Mutating an antibody Fv against rubredoxin

The target is bacterial rubredoxin: MVGLCRLRAYCGLAVDQQIIAMSKTPNAEDLGGKWICIVCAFVYDPVEGDPDSGIEPGTPFADIPDDWECPDCGVTKDDFEPMD

The starting Fv, with its heavy and light chains each numbered sequentially, is: VH: EVQLVQSGAEVKKPGSSVKVSCKASGGSFRNSVISWVRQAPGQGLEWMGGIWLLLDLTNYAQKFQGRVTITADESTSTAYMELSSLRSEDTAVYYCARLQVDGPKTPSWGQGTLVTVSS VL: NFMLTQPHSVSESPGKTVTISCTRSSGKFFKPQVYWYQQRPGSAPTTVIYRGDERPSGVPDRFSGSIDSSSNSASLTISGLKTEDEADYYCQSGESQLDPGVFGGGTKLTVL

Predicted starting complex, target first:
Amino acid sequence: MVGLCRLRAYCGLAVDQQIIAMSKTPNAEDLGGKWICIVCAFVYDPVEGDPDSGIEPGTPFADIPDDWECPDCGVTKDDFEPMD
Amino acid sequence: EVQLVQSGAEVKKPGSSVKVSCKASGGSFRNSVISWVRQAPGQGLEWMGGIWLLLDLTNYAQKFQGRVTITADESTSTAYMELSSLRSEDTAVYYCARLQVDGPKTPSWGQGTLVTVSS
Amino acid sequence: NFMLTQPHSVSESPGKTVTISCTRSSGKFFKPQVYWYQQRPGSAPTTVIYRGDERPSGVPDRFSGSIDSSSNSASLTISGLKTEDEADYYCQSGESQLDPGVFGGGTKLTVL
Repeated sequence: MVGLCRLRAYCGLAVDQQIIAMSKTPNAEDLGGKWICIVCAFVYDPVEGDPDSGIEPGTPFADIPDDWECPDCGVTKDDFEPMD
Repeated sequence: EVQLVQSGAEVKKPGSSVKVSCKASGGSFRNSVISWVRQAPGQGLEWMGGIWLLLDLTNYAQKFQGRVTITADESTSTAYMELSSLRSEDTAVYYCARLQVDGPKTPSWGQGTLVTVSS
Repeated sequence: NFMLTQPHSVSESPGKTVTISCTRSSGKFFKPQVYWYQQRPGSAPTTVIYRGDERPSGVPDRFSGSIDSSSNSASLTISGLKTEDEADYYCQSGESQLDPGVFGGGTKLTVL
């Protein structure tokens, strides 16, 4: 996938958008699922991350640093449960 | 839109049990937190307990521990509250309230169910 | 183990502003679990404020909530009072979705 743009001049055309549209987009299940705060019902979606707290899109909940806090209510990861 | 329809009024004798139903429509029932709140005549609101369906968790106010049971049936989108060993002071309007965890975090309320306990 | 104290009644004229207090006897309010409910006579409650200061869809912006840590109180403020605002108002303070806590005793608002 990455090598296609380096190999072809067509990277500068509408083909780039079609190639991007055909690429695999991870969903939340691919990233370990969504997690929910039992205190305030905030949903952590790993597809979106929490960029305002330095958690990039695509970050599984398990990989979030332990000092991260729920952006809505300030509780730690210990107060989160998986949402299937 | 989210709606909650509760079962009709009941008259019960002391020492018996009552089971009030709360049928939800709109949204995913599994994504509900359902609370039960009662209001005795001329009195304020009192939280009794709740169920978080997605997490399969229940919690009860200490006052009602051992007398209240809260359950749900996903196939009918209906929650239940059963109160046993009824006394005259259990005469109240019983409300269910529903919060959609995947939607607005604003509880919706059922219309209430009057339970009268008299001999 | 804490109580929420509200005035029993308040009254004010149409067009004016009223503030209903809710004082917590011990411990701090946890803002994400602070609610205000309106209950008109003969009707079920409806939520007018959640998370301490947020309005549900359909609630007029003349309803507002706040928390003052120095007095350990939550407040519901209703500006531009209308006769339809005449109701009982309850605060609630808790810690989580399955521990939403106690209700205040309620405040009867009369609009005269």

All structures and outcomes here are computed predictions rather than measurements, and real binding may differ.

1. Problem: Light Phe30, in CDR-L1, rests against target Val39 and Cys73. Does Phe30Lys improve recognition? Solution: No, predicted recognition is about the same, so the starting design remains the template. Lysine finds no steady partner, which suggests that the ring's contacts add little.

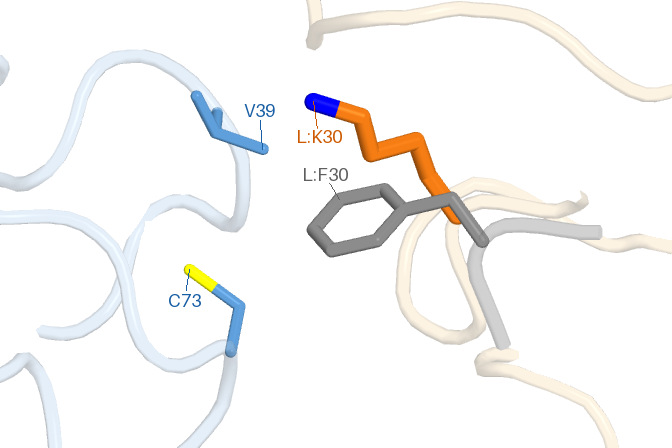
Light Phe30Lys, with the old side chain gray, the new one orange, and target Val39 and Cys73 blue. Dashes in these pictures mark polar contacts in a single prediction; the text goes by what most predictions agree on, which may be fewer bonds.

2. Problem: Light Arg51, in CDR-L2, forms a salt bridge with target Asp72. Does Arg51Tyr raise, lower or preserve binding? Solution: It roughly preserves predicted binding, and the template stays. Tyrosine lies against target Cys40 and Cys73. Heavy Lys105 leaves target Ala41 and takes over the bridge to Asp72, while heavy Leu55 loses target Glu81. These gains and losses may cancel.

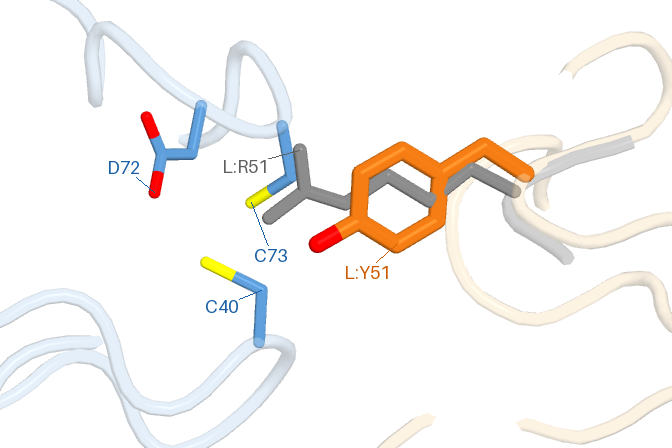
Light Arg51Tyr near target Cys40, Asp72 and Cys73, with the old binder overlaid on the new pose.

3. Problem: Light Ser96, in CDR-L3, touches target Val39. What is the expected effect of Ser96Ala? Solution: Essentially none, and the template keeps serine. Alanine makes the same contact, so the hydroxyl seems dispensable.

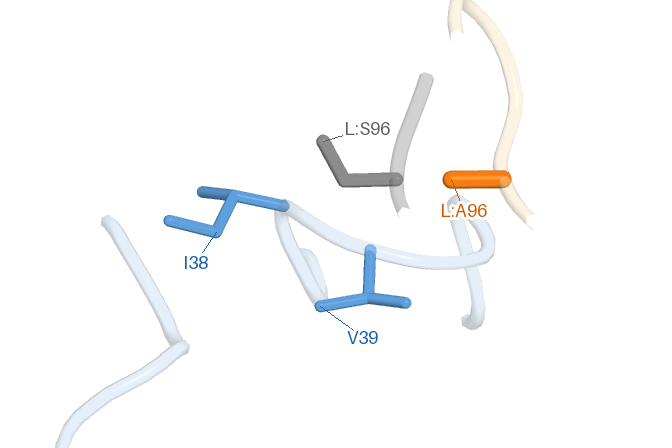
Light Ser96Ala beside target Ile38 and Val39.

4. Problem: Light Phe30His puts a smaller, more polar ring in place of the one touching target Val39 and Cys73. How does binding fare? Solution: Modelled binding is about unchanged, and the template stands. Histidine holds no lasting contact, again suggesting that phenylalanine contributes little here.

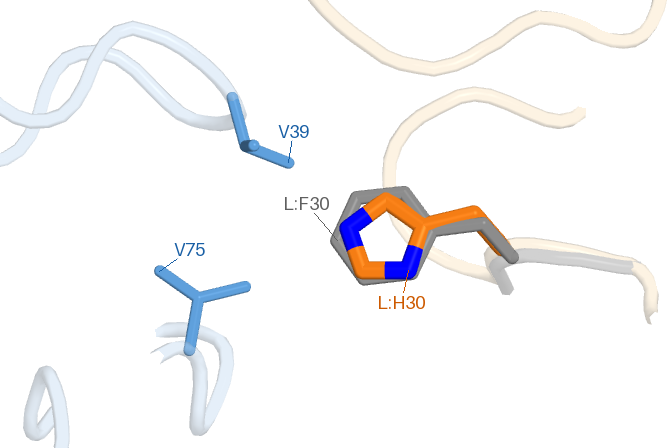
Light Phe30His near target Val39 and Val75, with the old binder overlaid on the new pose.

5. Problem: Light Gln97, in CDR-L3, touches target Cys40 and shares a backbone hydrogen bond with target Val39. Does Gln97Leu improve recognition? Solution: Yes, predicted recognition improves, and this candidate becomes the template. The backbone bond shifts to target Ile38, and leucine settles against Val39 and Ala41. A nonpolar side chain probably suits these hydrophobic neighbours better than an amide, which is costly to remove from water.

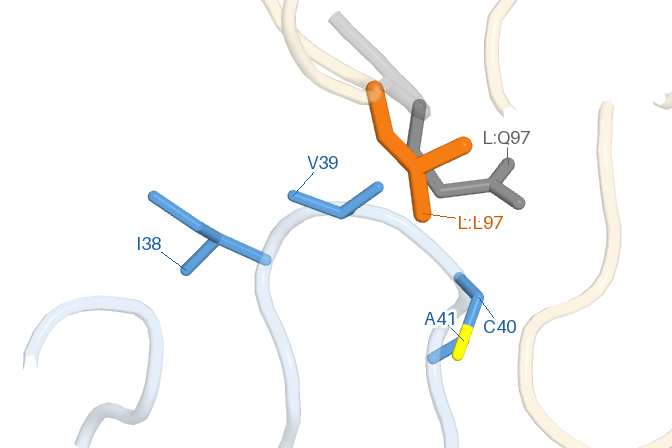
Light Gln97Leu among target Ile38, Val39, Cys40 and Ala41.

6. Problem: Light Phe30 now contacts target Val39 and Val75. Does Phe30Arg raise, lower or preserve binding? Solution: It raises predicted binding, and the mutation joins the template. Arginine keeps the Val39 contact and forms a salt bridge with target Asp79. Elsewhere, light Pro32 gains target Cys40 and heavy Leu54 draws away from target Met83. The bridge is the likely benefit. Lysine, also positive, makes no such bridge in candidate 1, perhaps because it is shorter or because that template differs.

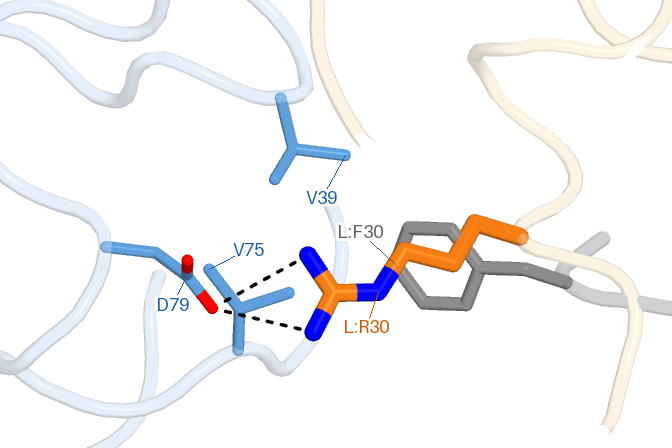
Light Phe30Arg with target Val39, Val75 and Asp79.

7. Problem: Light Leu97 sits against target Ile38, Val39 and Ala41, with a backbone hydrogen bond to Ile38. What should we expect from the reversal Leu97Gln? Solution: Binding is expected to fall sharply, so leucine stays. Glutamine keeps the backbone bond and the Ala41 contact but loses the packing against Ile38 and Val39. Heavy Leu54 gains target Met83 and heavy Lys105 gains Ala41, apparently too little to replace that hydrophobic fit.

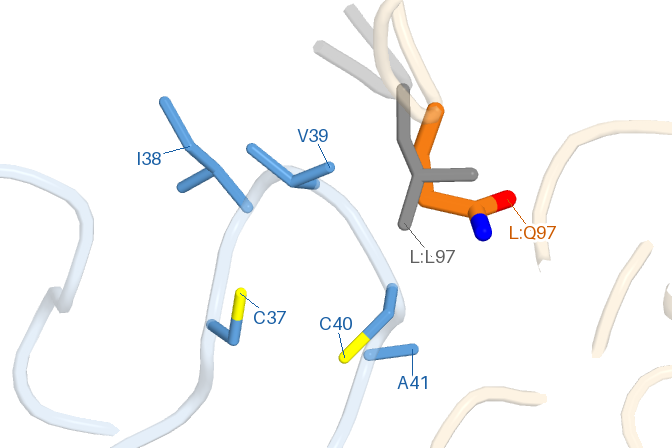
Light Leu97Gln alongside the target stretch from Cys37 to Ala41.

8. Problem: Heavy Leu54, in CDR-H2, only grazes target Met83. What is the binding outcome of Leu54Pro? Solution: Predicted binding is severely impaired, and the template is kept. Proline also grazes Met83, while heavy Lys105 gains target Ala41 and light Pro32 gains target Cys73. These contacts do not explain the drop. Proline restricts the backbone and lacks an amide hydrogen, so it may strain the loop.

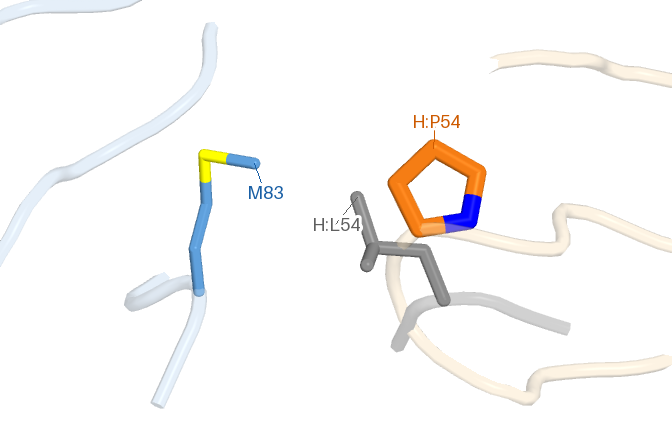
Heavy Leu54Pro next to target Met83.

9. Problem: Light Arg30 touches target Val39 and pairs with target Asp79. Does Arg30Met improve recognition? Solution: No, modelled recognition worsens, and arginine stays. Methionine is long enough to keep the Val39 contact but has no charge for the salt bridge, which points to that bridge as arginine's main contribution.

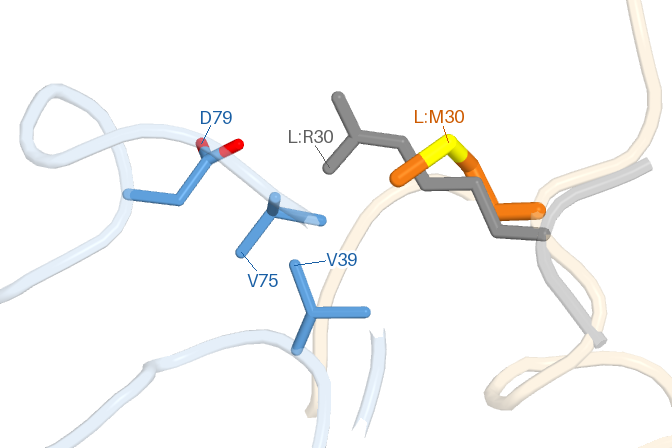
Light Arg30Met with target Val39, Val75 and Asp79.

10. Problem: Light Pro32, in CDR-L1, lies against target Val39 and Cys40. Does Pro32Ala raise, lower or preserve binding? Solution: Predicted binding is roughly preserved, and the template keeps proline. Alanine holds Cys40 but loses Val39, while heavy Lys105 picks up target Ala41. The proline ring does not appear essential.

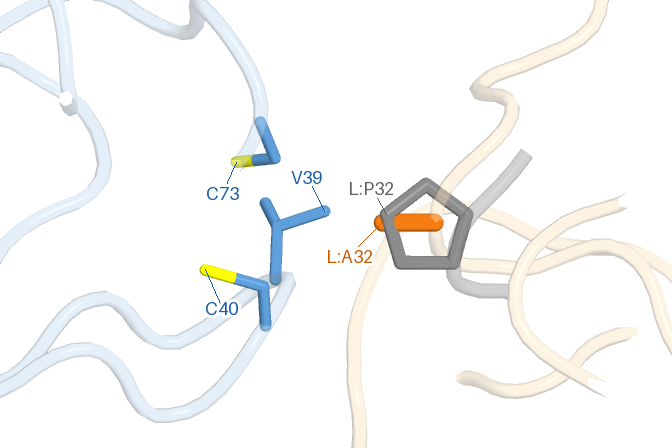
Light Pro32Ala near target Val39, Cys40 and Cys73.

11. Problem: Heavy Lys105, in CDR-H3, only brushes target Cys40 and Ala41. What is the expected effect of Lys105Leu? Solution: It is expected to enhance binding, and this candidate becomes the template. Leucine makes a fuller contact with Ala41, whose methyl group is plausibly better matched by a nonpolar neighbour than by a flexible, charged one.

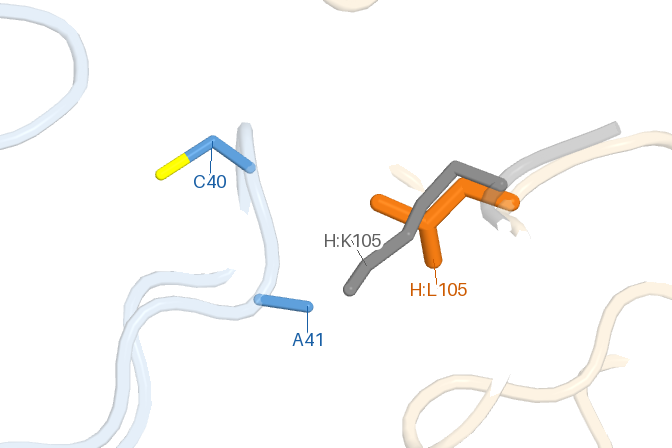
Heavy Lys105Leu beside target Cys40 and Ala41.

12. Problem: Light Glu95, in CDR-L3, has only marginal contact with target Val39. How does binding fare with Glu95Asp? Solution: Computed binding is impaired, so glutamate stays. Aspartate has the same charge and the same marginal contact, leaving no clear explanation at the interface. The shorter side chain might support the loop less well.

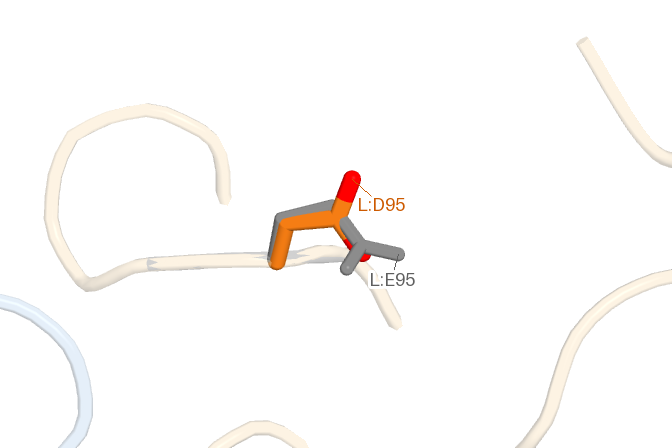
Light Glu95Asp, with no target residue close enough to be drawn.

13. Problem: Light Arg30Thr puts a short, neutral side chain where arginine reaches target Val39 and Asp79. Does it improve recognition? Solution: No, predicted recognition worsens, and the template stands. Threonine has no steady target contact, and light Gln33 loses its hydrogen bond to the Val39 backbone. Light Leu97 shifts its packing from target Ile38 to Val39, and heavy Val101 gains target Ala41. As with methionine, the missing salt bridge is a likely cause.

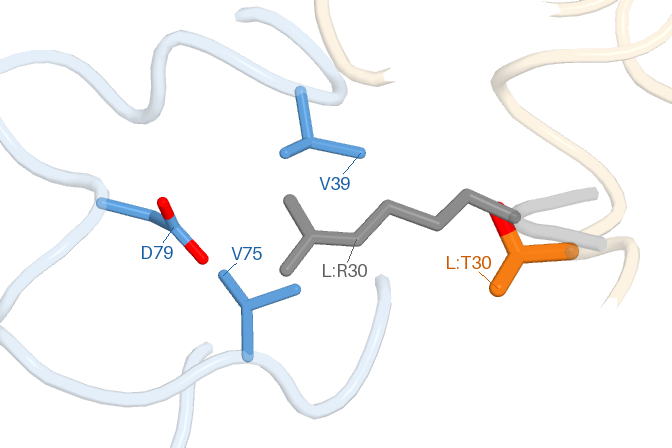
Light Arg30Thr with target Val39, Val75 and Asp79.

14. Problem: Light Ser96 now touches target Ile38. Does Ser96Thr raise, lower or preserve binding? Solution: It roughly preserves modelled binding, and serine stays. Threonine keeps the Ile38 contact, and light Leu97 gains target Val39. Together with the alanine candidate, this suggests that several small side chains serve equally well here.

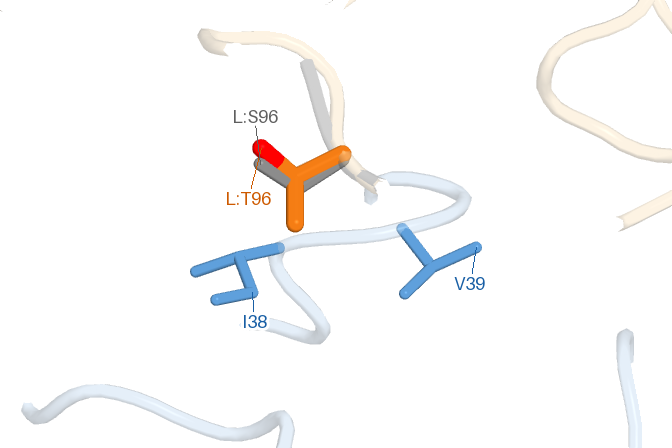
Light Ser96Thr beside target Ile38 and Val39.

15. Problem: Light Leu97 contacts target Ile38 and Ala41, with its backbone bonded to that of Ile38. What should we expect from Leu97Ile? Solution: No clear effect on binding is expected, and the template keeps leucine. Isoleucine retains these interactions and adds target Val39 and Cys40. The position seems to reward an aliphatic side chain of this size, however it branches.

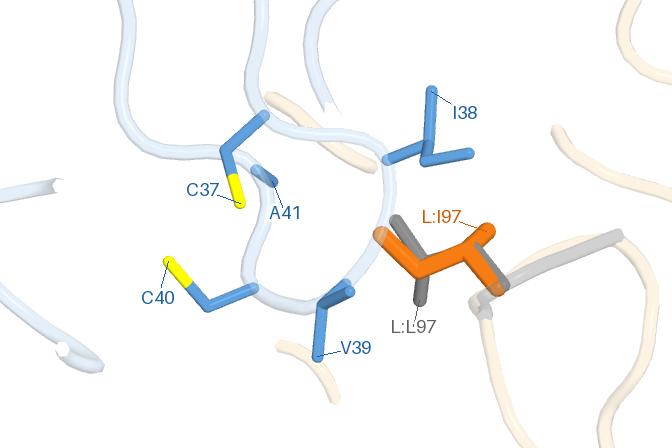
Light Leu97Ile alongside the target stretch from Cys37 to Ala41.

16. Problem: Heavy Leu105 rests on target Ala41. What is the binding outcome of Leu105Glu? Solution: Predicted binding is impaired, so leucine stays. Glutamate makes no stable target contact. Both lysine and glutamate trail leucine here, which suggests a preference for a nonpolar side chain over either charge.

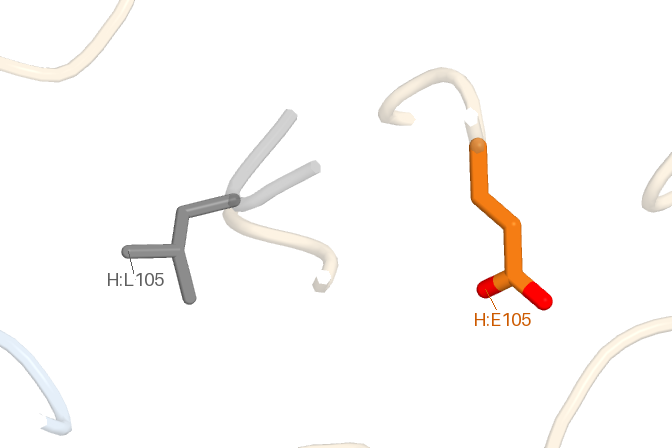
Heavy Leu105Glu, with the old binder overlaid on the new pose and no target residue close enough to be drawn.

The best design overall is candidate 11, which carries light Phe30Arg/Gln97Leu and heavy Lys105Leu. It is predicted to bind far better than the starting design, and its interface is modelled with confidence.

Its sequence is: VH: EVQLVQSGAEVKKPGSSVKVSCKASGGSFRNSVISWVRQAPGQGLEWMGGIWLLLDLTNYAQKFQGRVTITADESTSTAYMELSSLRSEDTAVYYCARLQVDGPLTPSWGQGTLVTVSS VL: NFMLTQPHSVSESPGKTVTISCTRSSGKFRKPQVYWYQQRPGSAPTTVIYRGDERPSGVPDRFSGSIDSSSNSASLTISGLKTEDEADYYCQSGESLLDPGVFGGGTKLTVL

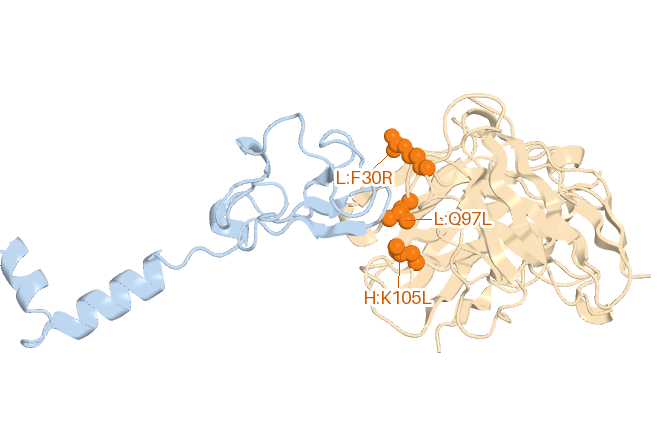
The final complex, with the target pale blue, the binder pale orange and the side chains that differ from the start as orange spheres.

What does this rubredoxin want from a binder? The predictions favor nonpolar packing along the target stretch from Ile36 to Ala41, with a salt bridge beside it. That means leucine or isoleucine at light 97 against target Ile38 and Ala41, leucine at heavy 105 against Ala41, and arginine at light 30 to reach target Asp79. Heavy Trp52, Leu55 and Val101 cover target Ile36, and light Gln33 bonds to the backbone of target Val39, though no candidate tests these residues.

There is room for variation: light 96 accepts alanine or threonine, light 32 alanine and light 51 tyrosine, each with little predicted change. The predictions argue against glutamine at light 97, a charge at heavy 105, and trading light Arg30 for a neutral residue. They also disfavor proline at heavy 54 and aspartate at light 95, so a residue that hardly meets the target is not necessarily free to change.